Biochemist: The target is a transporter from Betaproteobacteria, possibly just one domain of it.

Target sequence: MTAPQPNNPLHGLTLEQILVRLVDRLGWAALGRRVSIRCFNHEPSIASSLKFLRRTPWARAQVEALYLDTLPQPGEVDAEARIRVPRSKIDP

Starting nanobody sequence: EVQLQASGGGLVQAGGSLRLSCAASGSTYTNIRMAWYRQSPGKERELVAKSSIIFNTVADSVKGRFTISNDAAKNTVDLQMNSLKPEDTAVYYCNARAISQYGGYYEVEVVWGQGTQVTVSS

Co-folded model of the target and the binder:
């Protein structure tokens, strides 16, 4: 398995990966407070949230904005890694 | 390939005000978040202010004096700098994080603008 560079466009993130990372970082409660949609606050799961986000552009835009807010700022993070795409365990 | 253009710097006396502006242009993106940094000679670049989905924040050293604001219609972010001190003298840099969707995948691009000099004389 080849480990790709984080900034290679062919190895970008899926919506599912973005959501998983947000939930891992924030937890459902904090995520639901920051992005006010029912599926984050009522019996939340990755599967149900993805289903809603895929058909709901305004909600997806809020998730995208929050994801950008949670990325390390330059100078706040590992100076050797530039922030392009969070790393994956396994590349396609 | 987002491009950033910063403007509004210059020379001002202590106690004065300046307003910096940064405009984003270029490739299609579905979302963008922008921030201001500054760098004084001999020091590392530091975060001054950033926009956020919840609320904007500023560095402690400029709290109460600097305000960051967005204009979504113009794709600009402004930094209003009031009560300027000689210690605020620096090159100010706009930074952006843009996210785009490509073939079912997201890509994040981090871009820096040209610096603009702010000089505060005593």
């Amino acid at each position: 398995m080849t480990a790709p560079q984080p900034n290679n466009p062919l190895h970008g993130l899926t919506l599912e990966q973005i959501l998983v990372r947000l939930v891992d970082r924030l937890g459902w409660a904090a995520l639901g407070r920051r992005v006010s949609i029912r599926c984050f606050n009522h019996e939340p799961s990755i599967a149900s949230s993805l289903k809603f986000l895929r058909r709901t552009p305004w909600a997806r835009a809020q998730v995208e904005a929050l994801y950008l807010d949670t990325l390390p700022q330059p100078g706040e993070v590992d100076a050797e890694a530039r922030i392009r795409v969070p790393r994956s365990k396994i590349d396609p | 390939e987002v491009q950033l253009q910063a403007s509004g710097g210059g020379l001002v006396q202590a106690g004065g005000s300046l307003r910096l502006s940064c405009a984003a242009s270029g490739s299609t993106y579905t979302n963008i978040r922008m921030a201001w940094y500054r760098q004084s000679p001999g020091k590392e670049r530091e975060l001054v202010a950033k926009s956020s989905i919840i609320f904007n924040t500023v560095a402690d050293s400029v709290k109460g004096r600097f305000t960051i604001s967005n204009d979504a219609a113009k794709n600009t972010v402004d930094l209003q700098m009031n009560s300027l001190k000689p210690e605020d003298t620096a090159v100010y840099y706009c930074n952006a994080r843009a996210i785009s969707q490509y073939g079912g995948y997201y890509e994040v691009e981090v871009v820096w603008g040209q610096g603009t000099q702010v000089t505060v004389s005593s």

Structural biologist: Every structure and binding outcome here is a computational prediction, and none comes from an assay.

Biochemist: With residues numbered sequentially along each chain, the first variant changes the binder's Gln101 to Arg and Tyr102 to Ser. What do those residues touch?

Structural biologist: Both lie in CDR3, without lasting contact with the target. The modelled interaction gets stronger, so this becomes the template, the design that further substitutions build on. Neither new residue engages the target, though binder Tyr105 now reaches target Pro4. The benefit may be indirect, and neither substitution can take the credit alone.

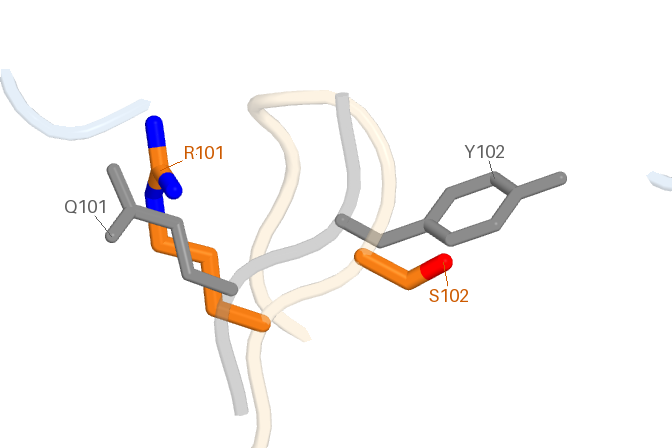
Gln101 to Arg and Tyr102 to Ser, with old side chains gray and new ones orange; target residues, blue in the close-ups, are too distant to appear here. Only one of the repeated predictions is pictured each time, with dashes for its possible hydrogen bonds; the text goes by what most predictions agree on, which may be fewer bonds.

Biochemist: What about Asn31 to Tyr, in CDR1?

Structural biologist: Asn31 hydrogen-bonds to the backbone of target Ala61 and rests against Glu64 and Ala65. The variant is predicted to bind far worse, and the template stays. No reliable binding arrangement emerges, perhaps because the ring is too bulky so close to the target's helix.

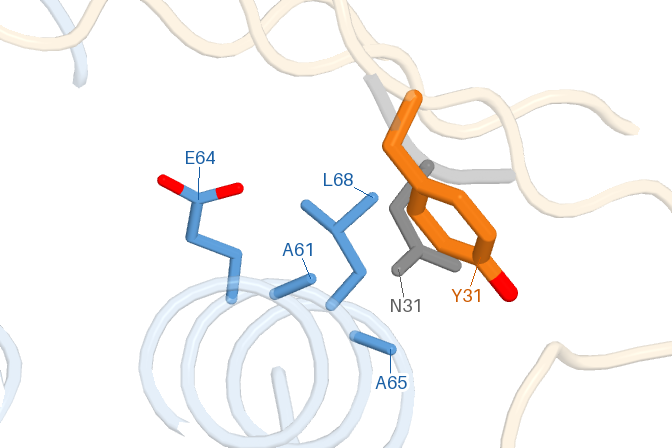
Asn31 to Tyr, with target Ala61, Glu64, Ala65 and Leu68.

Biochemist: And Tyr105 to Ala, in CDR3?

Structural biologist: The tyrosine lies across target Pro4, Gly12 and Thr14. The predicted effect is negative, so it stays. Alanine reaches only Gly12, and new contacts from binder Arg101 and Tyr106 to target Arg60 apparently cannot make up for the lost coverage.

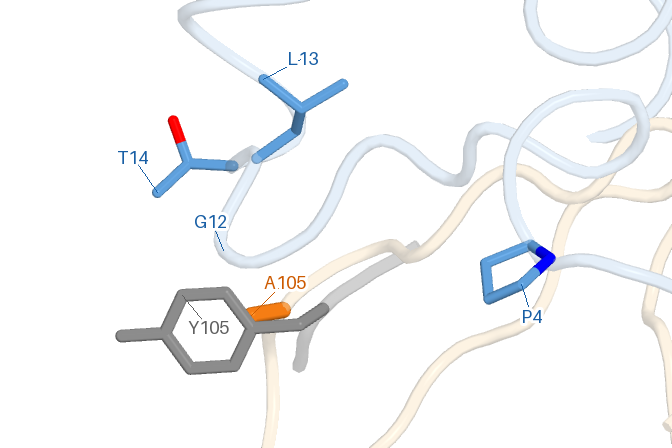
Tyr105 to Ala, with target Pro4, Gly12, Leu13 and Thr14.

Biochemist: How does Ile99 to Val fare?

Structural biologist: This CDR3 isoleucine sits against target Glu64 and Leu68. The variant is a much poorer predicted binder and is dropped. The model cannot place it with confidence. Valine is just one carbon smaller, which suggests that the site needs a close fit.

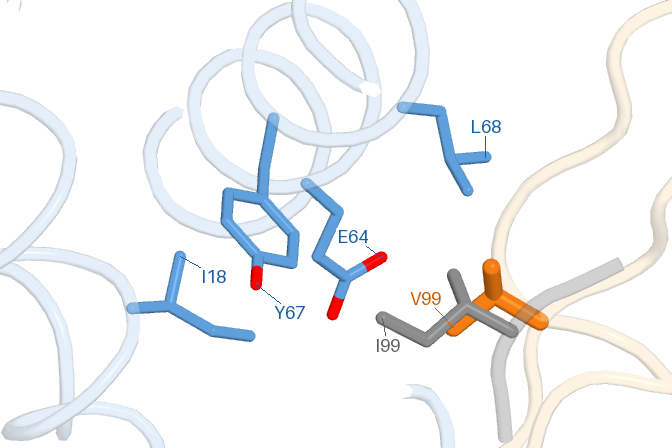
Ile99 to Val, with target Ile18, Glu64, Tyr67 and Leu68.

Biochemist: Back in CDR1, what happens with Thr30 to Ser?

Structural biologist: Thr30 makes a hydrogen bond to target Glu64. The variant is superior by the score and becomes the template. Serine keeps that bond, while the binder's framework Trp112 picks up target Ser88. Shedding a methyl group may ease the loop's fit, but the contacts offer no clear explanation.

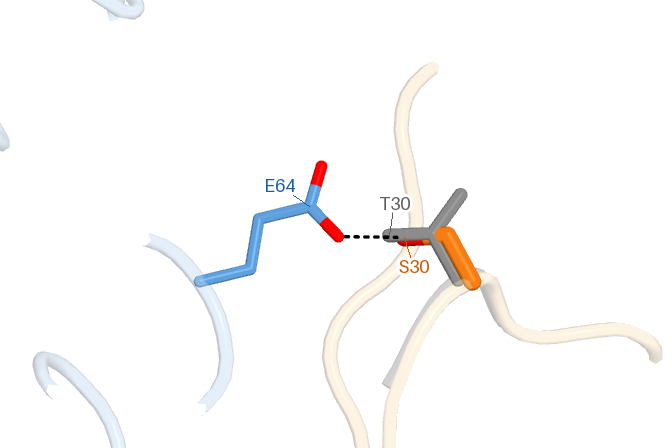
Thr30 to Ser, with target Glu64.

Biochemist: Suppose we change Ile99 to Leu.

Structural biologist: In this template, Ile99 leans on target Leu68. The modelled interaction gets weaker, and isoleucine is retained. Leucine touches both Glu64 and Leu68, and binder Arg101 and Tyr106 reach target Arg60, but Trp112 loses target Ser88. Leucine is the same size with different branching, so shape probably matters as well as bulk.

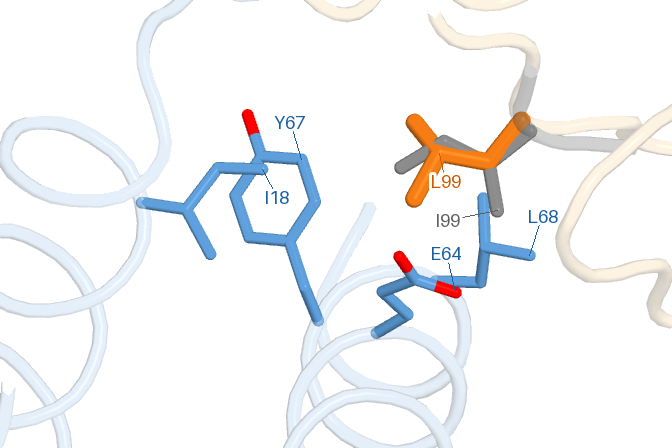
Ile99 to Leu, with target Ile18, Glu64, Tyr67 and Leu68.

Biochemist: What about Asn31 to Ala together with Arg97 to Ile?

Structural biologist: Asn31 bonds to the target's Ala61 backbone and touches Ala65. Arg97, in CDR3, hydrogen-bonds to the backbone of target Leu71 and Pro72 and lies along Leu71. The pair is predicted to bind worse and is set aside. The binder shifts, with Ala31 meeting target Glu64 and Ile97 meeting Leu68, Leu71 and Pro74. Those backbone bonds vanish, as does one from binder Ile53 to target Asp69. That may be the cost, though this variant cannot separate the substitutions.

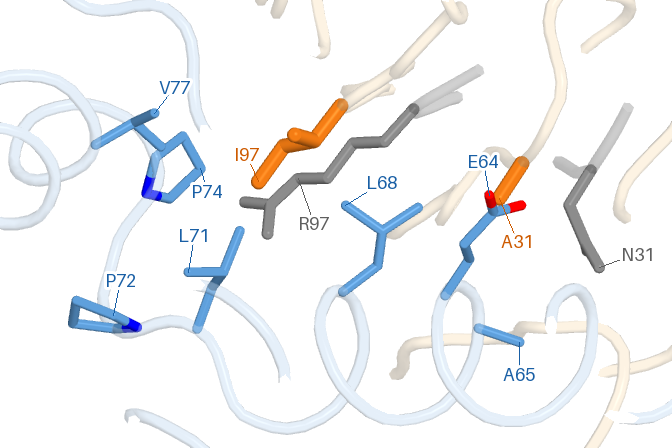
Arg97 to Ile and Asn31 to Ala, with target Glu64, Ala65, Leu68, Leu71, Pro72 and Pro74.

Biochemist: And Val108 to Tyr, in CDR3?

Structural biologist: Val108 nestles against target Leu10 and Leu68 and forms a backbone-to-backbone hydrogen bond with Leu10. The predicted effect is strongly negative, so valine remains. Tyrosine touches both leucines and adds Leu71, and other binder residues gain contacts with target Gln73 and Pro74, but the backbone bond is gone. The ring may hold the main chains apart.

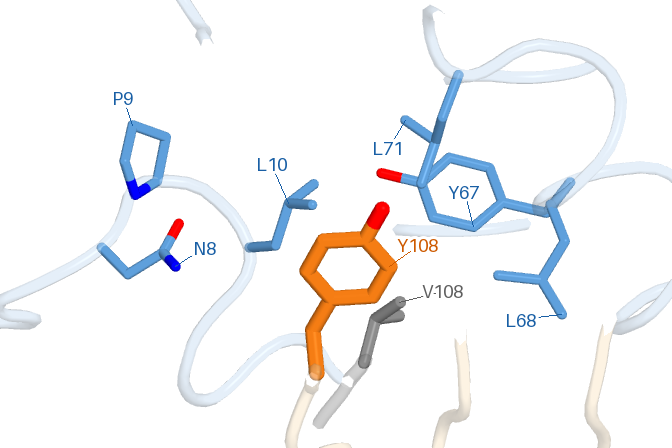
Val108 to Tyr, with target Leu10, Tyr67, Leu68 and Leu71.

Biochemist: In CDR2, what does Ser52 to Thr do?

Structural biologist: Ser52 is hydrogen-bonded to target Asp69. This variant is inferior by the score and is not kept. Threonine touches Asp69 without forming the bond, possibly because its methyl group turns the hydroxyl away from the carboxylate.

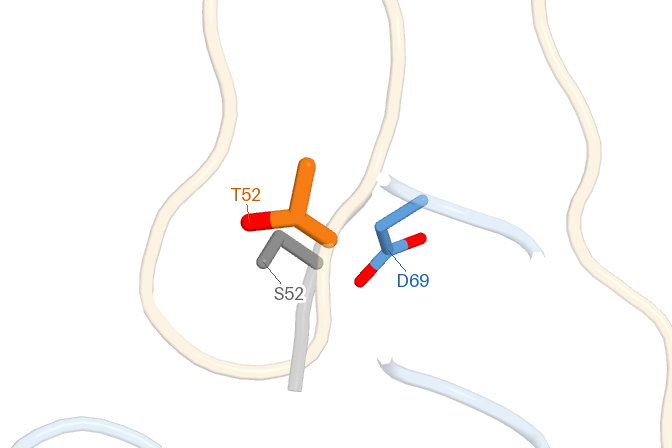
Ser52 to Thr, with target Asp69.

Biochemist: How about Ala98 to Val?

Structural biologist: This CDR3 alanine only grazes target Leu68. The change gives a poorer predicted binder, so the template stands. Valine gets no better hold on Leu68. Binder Arg97 gains that contact, but Ser30, Ile53 and Trp112 lose target Glu64, Gln62 and Ser88, respectively. The added bulk seems to disturb other parts of the binder.

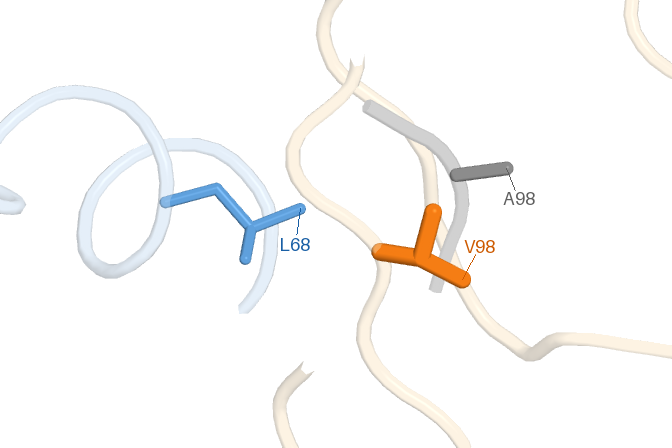
Ala98 to Val, with target Leu68.

Biochemist: What happens with Tyr105 to Ser?

Structural biologist: Tyr105 still covers target Pro4, Gly12 and Thr14. The modelled interaction gets much weaker, and tyrosine stays. No dependable complex is predicted. A hydroxyl on a short side chain seems no replacement for the whole residue, though why serine fares below alanine is unclear.

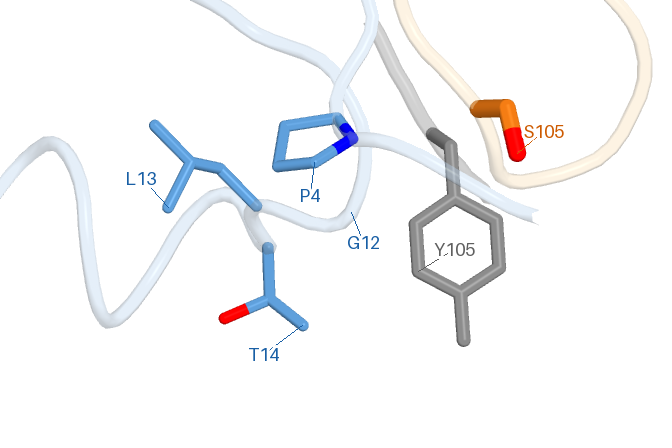
Tyr105 to Ser, with target Pro4, Gly12, Leu13 and Thr14.

Biochemist: And Asn31 to Ala on its own?

Structural biologist: Asn31 has its bond to the target's Ala61 backbone and its contact with Ala65. The variant is predicted to bind better and is the new template. Ala31 fits against target Glu64 and Ala65. Binder Lys50 gains a salt bridge to target Asp69 and Ile53 reaches Ala61, while Ser30 and Ser52 lose their hydrogen bonds. A small side chain probably lets the binder settle against the helix, consistent with the tyrosine result. It also points to Arg97 to Ile as the liability in the earlier pair.

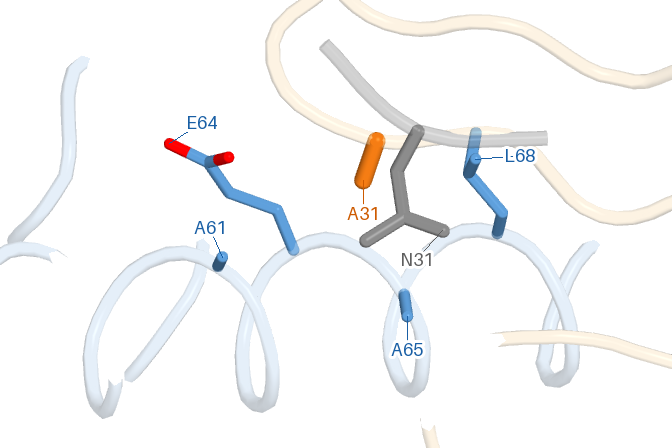
Asn31 to Ala, with target Ala61, Glu64, Ala65 and Leu68.

Biochemist: How does Ile99 to Leu behave on this template?

Structural biologist: Ile99 now contacts target Glu64, Tyr67 and Leu68. The variant is far inferior by the score and is discarded. The binder moves, leucine keeps only Glu64, and binder Ala31 loses target Ala65. Isoleucine's particular shape appears to matter in both settings.

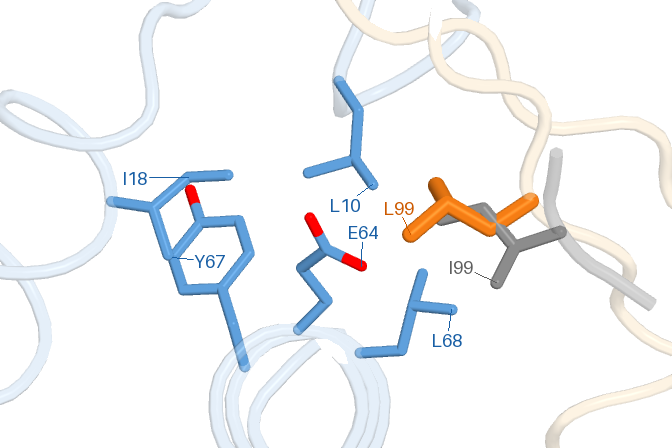
Ile99 to Leu, with target Leu10, Ile18, Glu64, Tyr67 and Leu68.

Biochemist: What about Ile53 to Thr combined with Arg97 to Ile?

Structural biologist: Ile53, in CDR2, rests on target Ala61, Gln62 and Ala65. Arg97 lies against target Leu68 and Leu71 and hydrogen-bonds to their backbone. The result is a far poorer predicted binder, so neither is adopted. In a shifted pose, Thr53 only skims its old partners, Ile97 touches Leu68 and Pro74 without those bonds, and binder Arg33 loses its salt bridge to target Asp69. Either substitution, or both, could be responsible.

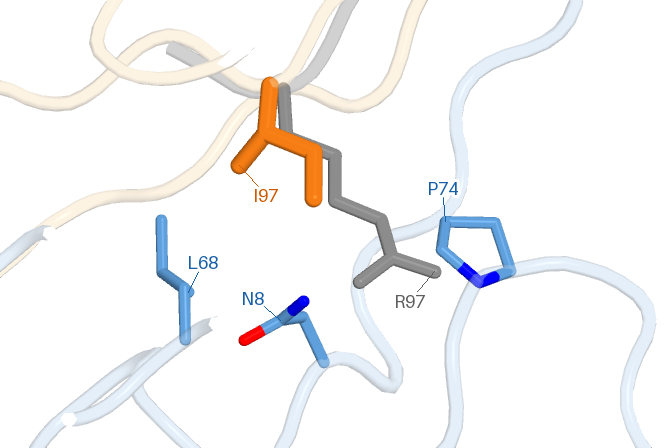
Arg97 to Ile, with the old binder overlaid on the new pose beside target Asn8, Leu68 and Pro74.

Biochemist: And Arg33 to Lys, in CDR1?

Structural biologist: Arg33 lies against target Leu68 and Asp69, forming a salt bridge with the latter. Binding is predicted to be much worse, and arginine stays. Lysine keeps the bridge, but the binder repositions: Ile53 trades target Ala61 for other contacts, and Lys50 loses its own bridge to Asp69. Arginine's broad, flat tip may set a geometry that charge alone cannot.

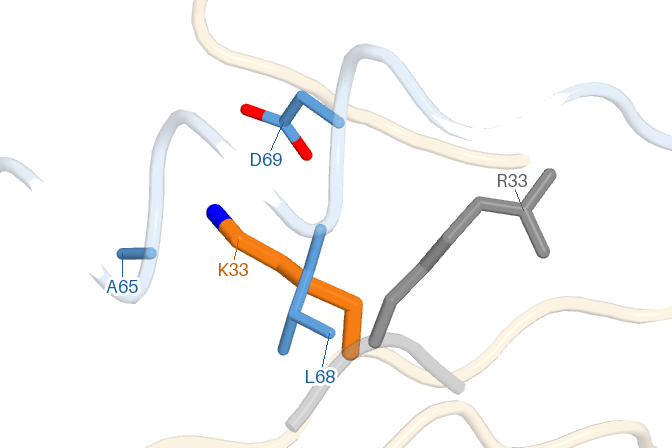
Arg33 to Lys, with the old binder overlaid on the new pose beside target Ala65, Leu68 and Asp69.

Biochemist: What does Tyr105 to Phe do?

Structural biologist: Here Tyr105 touches target Gly12 and Thr14. The predicted effect is sharply negative, and the template is unchanged. The model finds no convincing placement. Both ring and hydroxyl may matter, but the tyrosine shows no hydrogen bond to the target, so the contacts leave this unexplained.

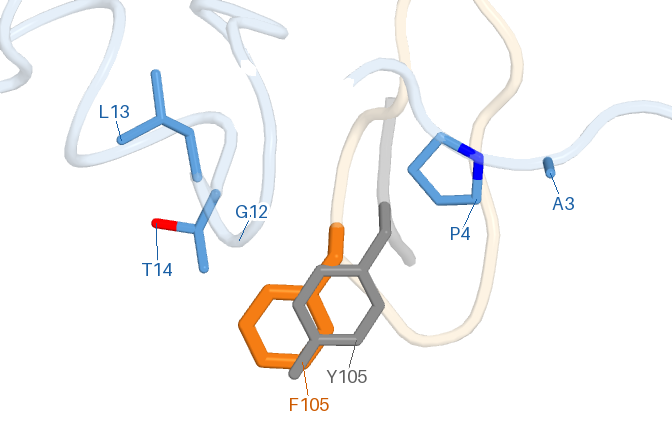
Tyr105 to Phe, with target Pro4, Gly12, Leu13 and Thr14.

Biochemist: Next door, what about Tyr106 to Lys?

Structural biologist: Tyr106 sits among target Leu13, Thr14, Leu15, Ile18 and Glu64, hydrogen-bonding to Glu64 and pairing its backbone with that of Leu13. The modelled interaction becomes far weaker, so tyrosine is kept. The variant has no trustworthy bound structure. Lysine could in principle pair with Glu64, but a flexible, charged chain probably suits this largely nonpolar pocket poorly.

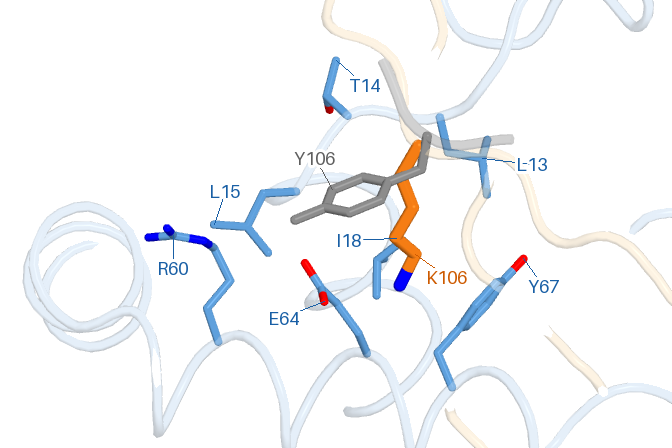
Tyr106 to Lys, overlaid on the template's pose, with target Leu13, Thr14, Leu15, Ile18 and Glu64.

Biochemist: And Ile53 to Thr with Ser100 to Phe?

Structural biologist: Ile53 covers target Ala61, Gln62 and Ala65, while Ser100, in CDR3, makes no persistent contact. This variant is inferior by the score, and the template holds. Thr53 merely brushes Ala65 and Phe100 finds no stable partner, though binder Tyr106 gains a hydrogen bond to target Arg60. Lost nonpolar contact at position 53 is a plausible cause, but neither substitution is tested alone.

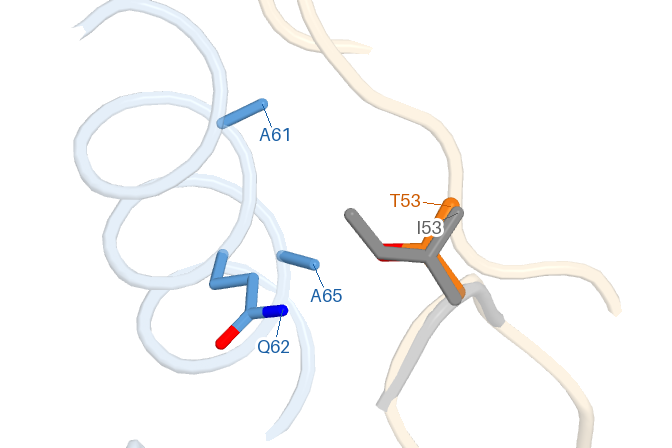
Ile53 to Thr, with target Ala61, Gln62 and Ala65.

Biochemist: Which design comes out best overall?

Structural biologist: The template carrying Thr30 to Ser, Asn31 to Ala, Gln101 to Arg and Tyr102 to Ser. It is predicted to bind far better than the starting nanobody, with a confidently modelled interface.

Final sequence: EVQLQASGGGLVQAGGSLRLSCAASGSTYSAIRMAWYRQSPGKERELVAKSSIIFNTVADSVKGRFTISNDAAKNTVDLQMNSLKPEDTAVYYCNARAISRSGGYYEVEVVWGQGTQVTVSS

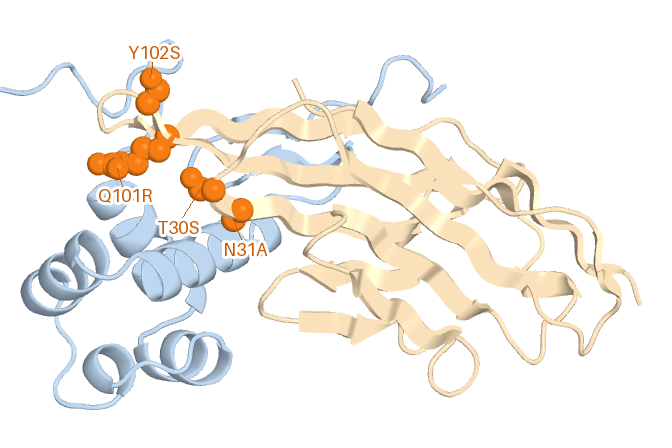
The final complex, with the target pale blue, the binder pale orange and side chains that differ from the start as orange spheres.

Biochemist: So what does this target want from a binder?

Structural biologist: The predictions favor a close fit along the target's helix from Ala61 to Asp69. On the binder, that means a small alanine at 31, isoleucine specifically at 99, and probably a nonpolar side chain at 53. Target Asp69 takes salt bridges from binder Arg33 and Lys50, with arginine preferred at 33. Binder Arg97 appears valuable for its bonds to the target's backbone at Leu68 and Leu71.

Along the target's Gly12 to Ile18 stretch, the predictions favor binder tyrosines at both 105 and 106, with Tyr106 also bonding to target Glu64. They prefer serine to threonine at binder positions 30 and 52. Arg101 and Ser102 help as a pair for unclear reasons, even though Arg101 ends up near the like charge of target Arg60.

They argue against added bulk at binder positions 31, 98 and 108, and against lysine at 106. Even swaps that look conservative, at 33, 99 and 105, carry large predicted costs, so matching shape seems to count as much as matching chemistry.